# Shaping a minibinder against the GliP carrier domain

A serine at the start of a helix marks this site on the carrier domain of GliP, a nonribosomal peptide synthetase from *Aspergillus fumigatus*. Leucines, arginines and a tyrosine lie nearby. All structures and binding effects described here were computed, and none has been tested experimentally.

Target sequence: TEREQVIAECMYTALGLDLPSASASKDFNFFAMGGNSLAALRFTSLCRERGILLTTRDLYLHPTVRGILPYARDLA

Starting 80-residue binder: NMRARKIQRELNAELHRYIMAAILADGDEDKKEARRIKRELKKSVKVKRRQAKAAKAEEPSPEADSLLDLIDLAEEHLNQ

Here is the predicted structure of the unmutated complex.
């Protein structure tokens, strides 16, 4: 979905990786691909810029796009 | 910039410790410990900012600029 794509873009950008145009995997594990705590902060900040509220706790507990999606909220 | 990378690794470890302490907190004693860790991390962020500025002044680099941005993000997170 559009929200899944935005979250995937935020994850790739936080990791300093180029987002593949054809295959943002929903099962891409943020920490397995090199993410750490500081990258997690960058991720949540990037999401906020896109109007999505997610926390570092959300990412730690649900480190894939598929896993974290249910916790994403629109900023009010 | 090796100095900036070392600072970043240290900050990452401290932040990880705080995030895990906050996630795993169960009961009043764990929550008090998480708040203590948060206070210590806030102090460390101020020290790391000074160190990062010194590292940038010694050897300007994209790594030093990125580190300062990350320190700003950490401070914002801690002041919520």
């Amino acid at each position: 979905t559009e929200r899944e794509q935005v979250i995937a873009e935020c994850m790739y950008t936080a990791l300093g990786l180029d987002l593949p145009s054809a295959s943002a995997s929903k099962d891409f594990n943020f920490f397995a691909m090199g993410g750490n705590s500081l990258a997690a902060l960058r991720f949540t900040s990037l999401c906020r810029e896109r109007g999505i509220l997610l926390t570092t706790r959300d990412l730690y507990l649900h480190p894939t796009v598929r896993g974290i999606l249910p916790y994403a909220r629109d900023l009010a | 910039n090796m100095r900036a990378r070392k600072i970043q690794r240290e900050l990452n470890a401290e932040l990880h410790r705080y995030i895990m302490a906050a996630i795993l907190a169960d009961g009043d004693e764990d929550k008090k410990e998480a708040r203590r860790i948060k206070r210590e991390l806030k102090k460390s962020v101020k020290v790391k900012r000074r160190q990062a500025k010194a590292a940038k002044a010694e050897e300007p680099s994209p790594e030093a600029d990125s580190l300062l941005d990350l320190i700003d993000l950490a401070e914002e997170h801690l002041n919520q």

The binder's helix 1 ran from that serine, Ser37, to the target's Tyr60, while helix 3 met Leu38, Leu41 and Arg42. Below, residues numbered 36 to 61 are the target's, and all others are the binder's. Each variant was built on and compared with the reference, the best design up to that point.

## 1. p.Asn12Asp + p.Leu15Pro + p.Leu73Phe

Asn12 had touched Asn36 and hydrogen-bonded to the backbone of Ser37 and Leu38. Leu15 had packed against Ser37, Leu38 and Leu41, and Leu73 against Arg42. The variant was expected to be a far weaker binder, with no reliable placement on the target. Proline plausibly disrupted helix 1.

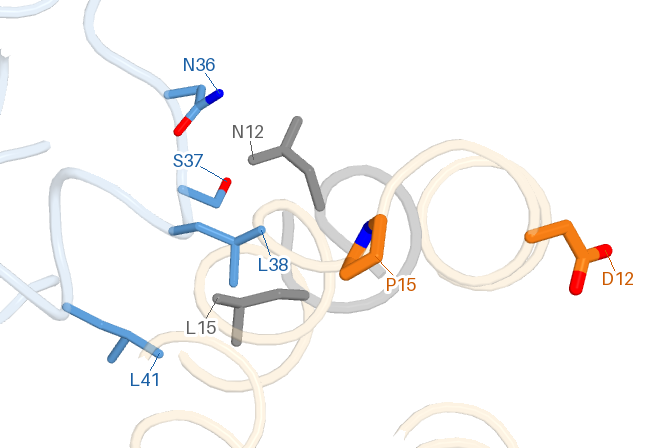
p.Asn12Asp + p.Leu15Pro overlaid on the reference pose near Ser37 and Leu38, with old side chains gray, new ones orange and target residues blue. These views use one predicted model apiece and draw its polar contacts as dashes; only those that persist from model to model count as bonds in the text.

## 2. p.Leu11Phe + p.Leu15Glu + p.Ile23Val

Leu11 had rested on Leu38, Leu15 on Ser37, Leu38 and Leu41, and Ile23 on Arg57 and Tyr60. These substitutions were expected to reduce affinity sharply, and the pose became uncertain. Burying glutamate's charge against leucines may have been costly.

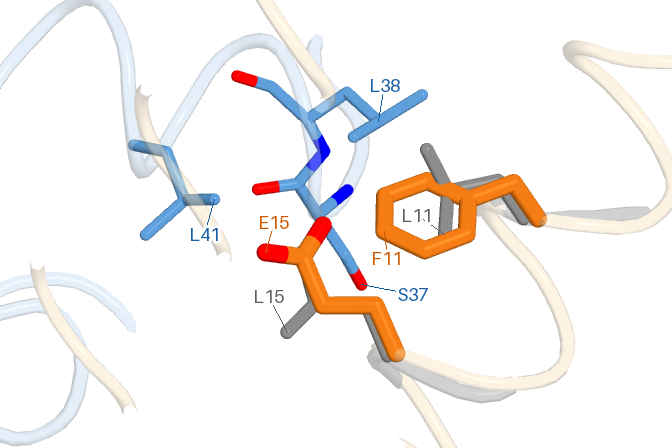
p.Leu11Phe + p.Leu15Glu overlaid on the reference pose beside Leu38 and Leu41.

## 3. p.Gln8Asp + p.Asn12His + p.Leu15Phe

Gln8, Asn12 and Leu15, on successive turns of helix 1, had all touched Leu38. The combination was computed to be highly unfavorable and gave no dependable complex. Rings at positions 12 and 15 may have crowded Ser37.

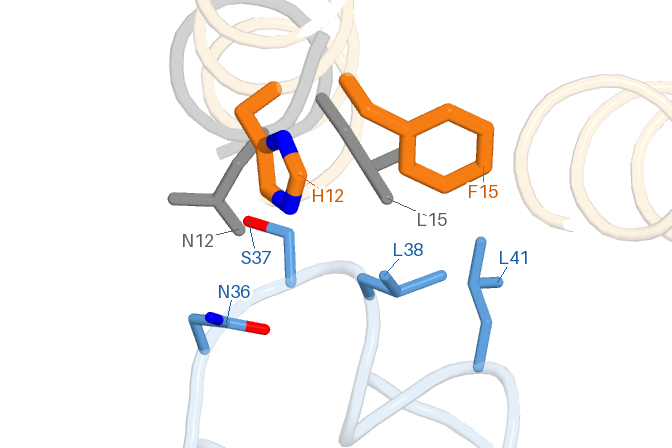
p.Asn12His + p.Leu15Phe near Asn36, Ser37, Leu38 and Leu41.

## 4. p.Gln8Tyr + p.Ile19Val + p.Leu70Phe

Gln8 and Leu70 had packed against Leu38, and Ile19 against Thr56 and Tyr60. A weaker binder was expected. Tyr8 hydrogen-bonded to Asn36 and Phe70 reached Arg42, but Val19 lost Thr56 and His16 stopped packing on Tyr60. Looser packing around the target's tyrosine may have outweighed the gains.

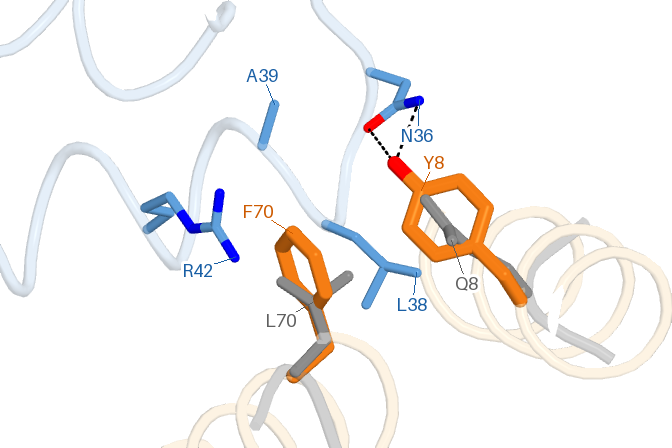
p.Gln8Tyr + p.Leu70Phe with Asn36, Leu38 and Arg42.

## 5. p.Ile23Lys + p.Leu70Ala + p.Gln80Asp

Ile23 had contacted Arg57 and Tyr60, Leu70 had covered Leu38, and the terminal Gln80 had grazed Arg48. Affinity was expected to fall steeply, and no convincing pose emerged. Lysine may have repelled Arg57, while alanine would offer Leu38 little cover.

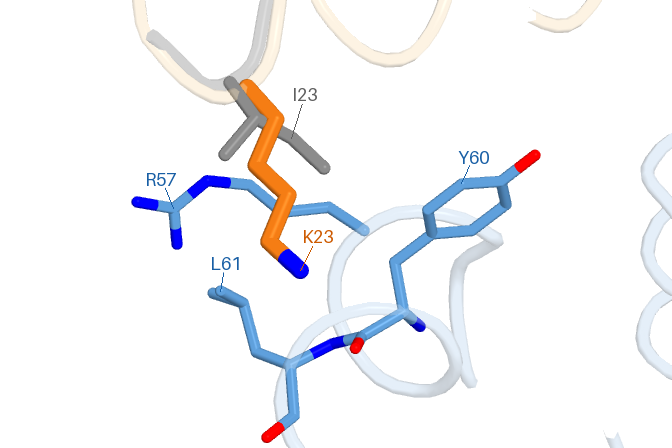
p.Ile23Lys overlaid on the reference pose beside Arg57, Tyr60 and Leu61.

## 6. p.Asn12Met + p.Ala74Val

Asn12 had bonded to the target's backbone, and Ala74 in helix 3 had brushed Leu41. The pair was computed to be strongly unfavorable, leaving the binder's position unresolved. Methionine's side chain cannot replace asparagine's hydrogen bonds, a likely cost, though valine may also have contributed.

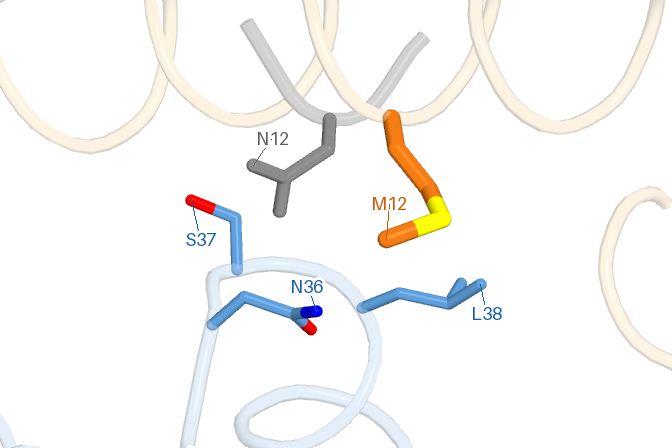
p.Asn12Met beside Asn36, Ser37 and Leu38.

## 7. p.Ile19Val + p.Met20Leu + p.Ala74Ser

Ile19 and Met20 had both packed against Tyr60, with Ile19 also reaching Thr56, while Ala74 had lain at the edge of Leu41. The substitutions were expected to reduce affinity. Leu20 kept its contact and Ser74 remained marginal, but Val19 again lost Thr56, and Leu73 lost Arg42. Valine may be too short for position 19.

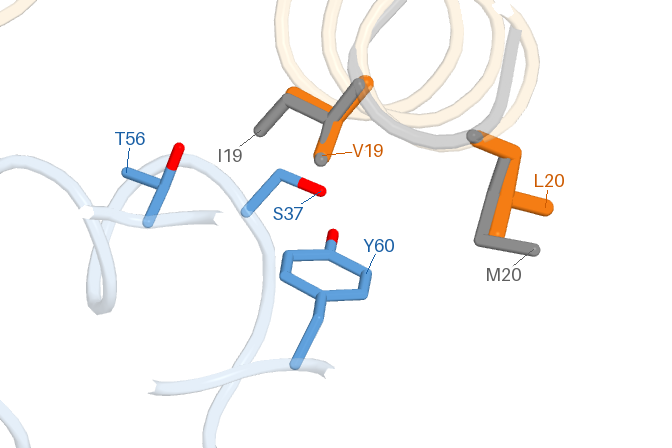
p.Ile19Val + p.Met20Leu near Thr56 and Tyr60.

## 8. p.Asn12Gly + p.Ala74His + p.His77Phe

Asn12 had engaged Ser37 and Leu38, while His77 and, faintly, Ala74 had touched Leu41. This variant was expected to be a much weaker binder and could not be placed reliably. Glycine removes the polar side chain and tends to loosen helices, either of which could have mattered.

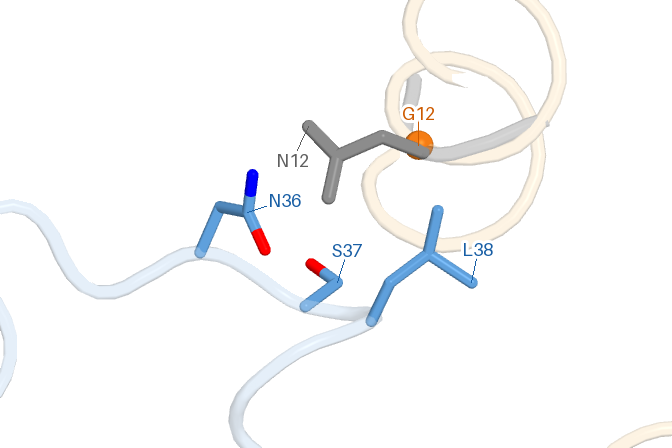
p.Asn12Gly overlaid on the reference pose near Asn36, Ser37 and Leu38.

## 9. p.Leu11Gln + p.Leu15His + p.Leu70Ile

All three leucines had surrounded the target's Leu38. Replacing them was computed to be very unfavorable, with no trustworthy pose. Glutamine and histidine probably made this hydrophobic cluster too polar.

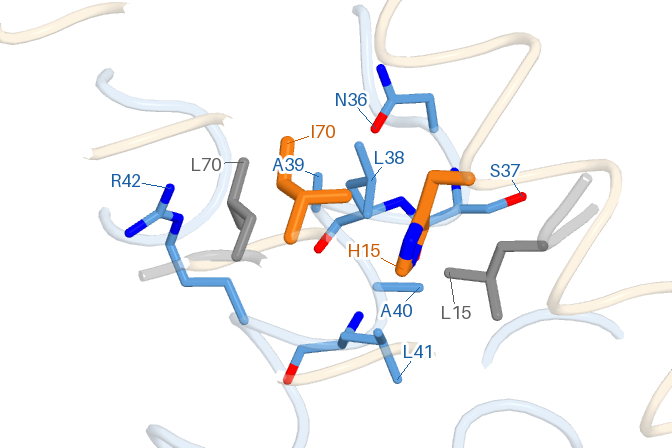
p.Leu15His + p.Leu70Ile overlaid on the reference pose around Leu38, Leu41 and Arg42.

## 10. p.Ser66Asp + p.Asp69Tyr

Neither Ser66 nor Asp69, both in helix 3, had made steady contact with the target. The pair was expected to enhance affinity and became the reference. Asp66 formed a salt bridge with Arg42, Tyr69 skimmed Arg42 and Ser45, and Leu73 gained packing against Leu41 and Ser45. The charge pairing is a likely contributor, although neither substitution was tried alone.

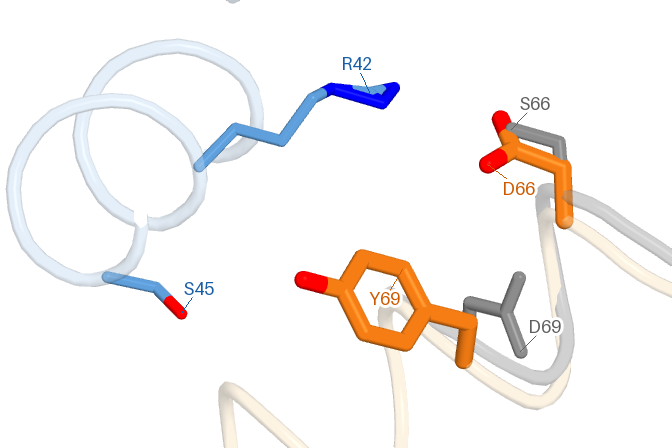
p.Ser66Asp + p.Asp69Tyr with Arg42 and Ser45.

## 11. p.Asn12Ser + p.Glu76Lys

Asn12 had bonded to the backbone of Ser37 and Leu38, and Glu76 had formed a salt bridge with Arg48. Predicted affinity was essentially unchanged, so the reference stayed. Ser12 hydrogen-bonded to Ser37 while His16 lost its bond to that residue, and Lys76 made no lasting contact. A small polar residue appeared acceptable at position 12, and the Arg48 bridge dispensable, unless the effects cancelled.

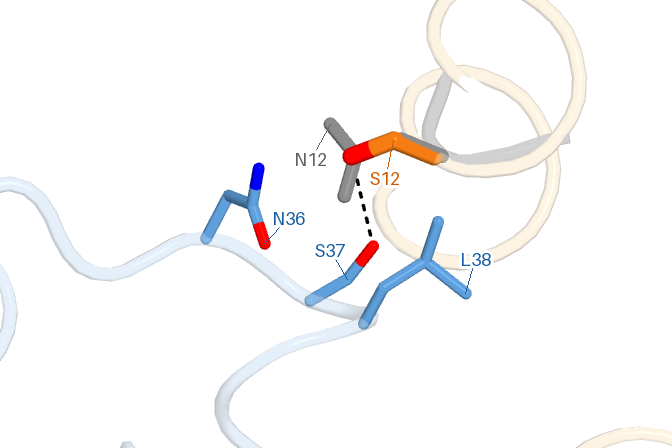
p.Asn12Ser next to Asn36, Ser37 and Leu38.

## 12. p.Gln8Glu + p.Leu73Gln

Gln8 had leaned on Leu38, and Leu73 on Leu41 and Ser45. The variant was expected to be a weaker binder. Both positions kept their packing partners, and Gln73 even added hydrogen bonds to Ser45 and Arg48. The contacts alone do not explain the loss, but stripping water from polar groups beside leucines may have cost more than it returned.

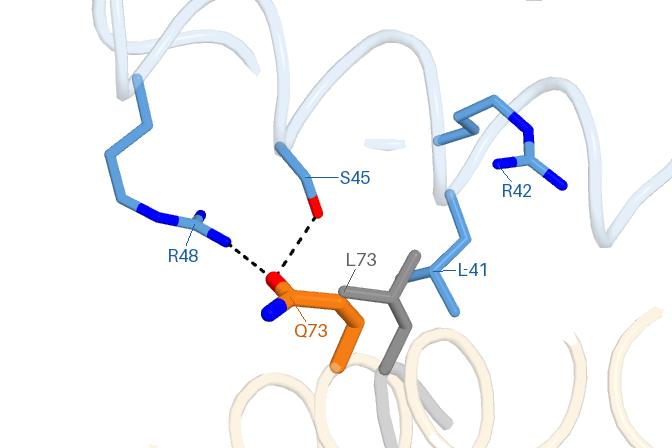
p.Leu73Gln among Leu41, Arg42, Ser45 and Arg48.

## 13. p.Asn12Phe + p.Leu15Met + p.Ile23Gln

Asn12 and Leu15 had flanked Ser37, while Ile23 had met Arg57 and Tyr60. A large reduction in affinity was expected, and the modeled arrangement was unreliable. Phenylalanine probably added bulk where a compact hydrogen-bonding group fitted better.

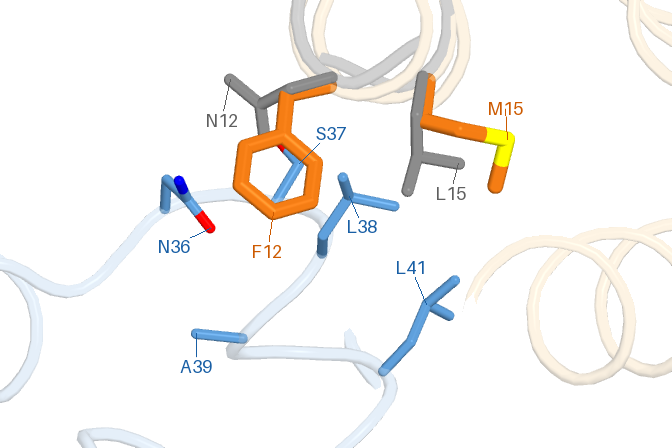
p.Asn12Phe + p.Leu15Met overlaid on the reference pose near Ser37, Leu38 and Leu41.

## 14. p.Leu15Lys + p.Leu73Phe + p.Ala74Pro

Leu15 and Leu73 had both packed against Leu41, which Ala74 had only grazed. The changes were computed to be severely unfavorable and yielded no credible pose. Either a buried lysine or a proline in helix 3 could account for this, leaving phenylalanine's role unknown.

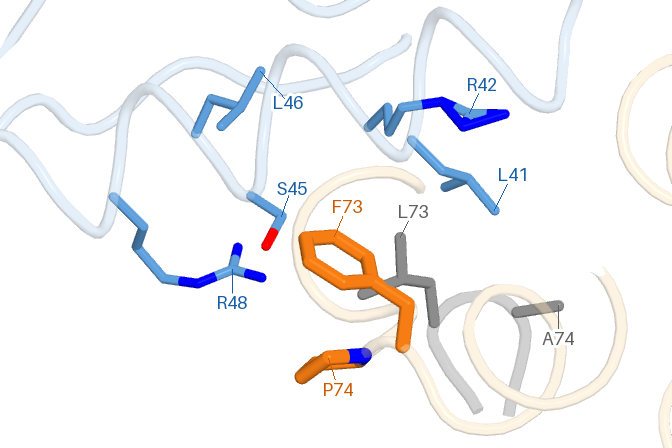
p.Leu73Phe + p.Ala74Pro overlaid on the reference pose beside Leu41, Arg42 and Ser45.

## 15. p.Asn12Asp + p.Leu15Val + p.Ala34Val

Asn12 and Leu15 had contacted Ser37 and Leu38, whereas the binder's Ala34, in helix 2, had no steady partner on the target. This variant was expected to be a stronger binder and became the reference.

Asp12 hydrogen-bonded to both the backbone and side chain of Ser37, while His16 gave up its bond there. Val15 retained all of leucine's partners, and Val34 stayed clear of the target. Aspartate suits the free backbone NH groups at a helix's start, and compact valine may have let it settle there. In hindsight, Asp12 alone seems unlikely to explain variant 1.

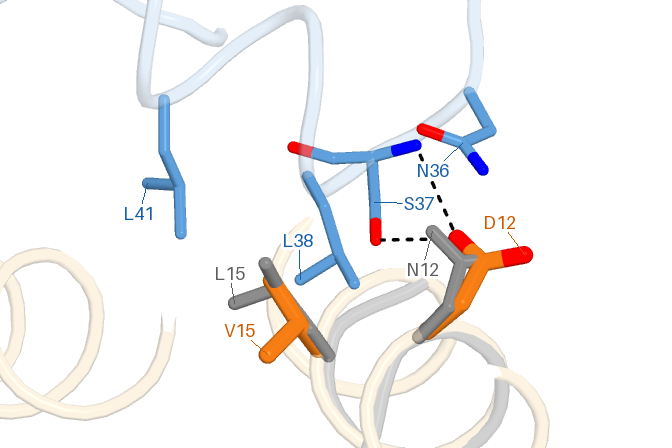
p.Asn12Asp + p.Leu15Val with Asn36, Ser37, Leu38 and Leu41.

## 16. p.Asp12Asn + p.Val15Leu + p.Asp66Ser

Asp12 had bonded to Ser37, Val15 had packed against Ser37, Leu38 and Leu41, and Asp66 had paired with Arg42. Restoring the starting residues was expected to reduce affinity, so the reference was kept. His16 regained its bond to Ser37, but the salt bridge vanished and His77 lost contact with Thr56. Because Val34 and Tyr69 remained, the result supported the three reverted positions as a group.

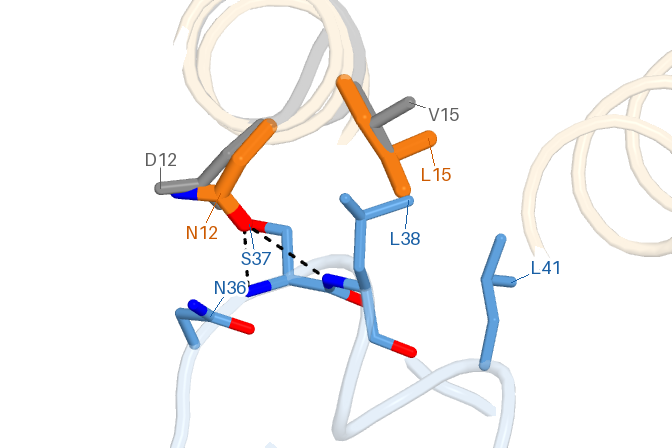
p.Asp12Asn + p.Val15Leu with Asn36, Ser37, Leu38 and Leu41.

## What the predictions favor

Variant 15 was the best design overall, carrying p.Asn12Asp + p.Leu15Val + p.Ala34Val + p.Ser66Asp + p.Asp69Tyr. It was expected to be a far stronger binder than the starting design, and its interface was modeled with confidence.

Final binder: NMRARKIQRELDAEVHRYIMAAILADGDEDKKEVRRIKRELKKSVKVKRRQAKAAKAEEPSPEADDLLYLIDLAEEHLNQ

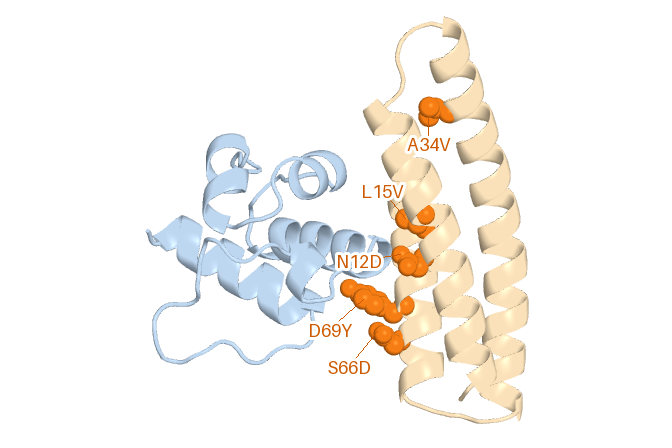
The final complex, with the target pale blue, the binder pale orange and side chains that differ from the start as orange spheres.

The predictions favor a small hydrogen-bonding residue at binder position 12, facing Ser37, and a compact aliphatic one at 15. Aspartate with valine did best. Around the target's Leu38 and Leu41, they favor keeping Leu11, Leu70 and Leu73, flanked by Gln8 and His77. At Tyr60, they support retaining His16, Ile19, Met20 and Ile23, and an acid at position 66 complements Arg42.

Since substitutions always came in groups, individual verdicts remain inferences. With that caution, the models argue against helical prolines, glycine or bulk at 12, rings or charges at 15, a shorter side chain at 19, and polar replacements for the leucines, even when these add hydrogen bonds.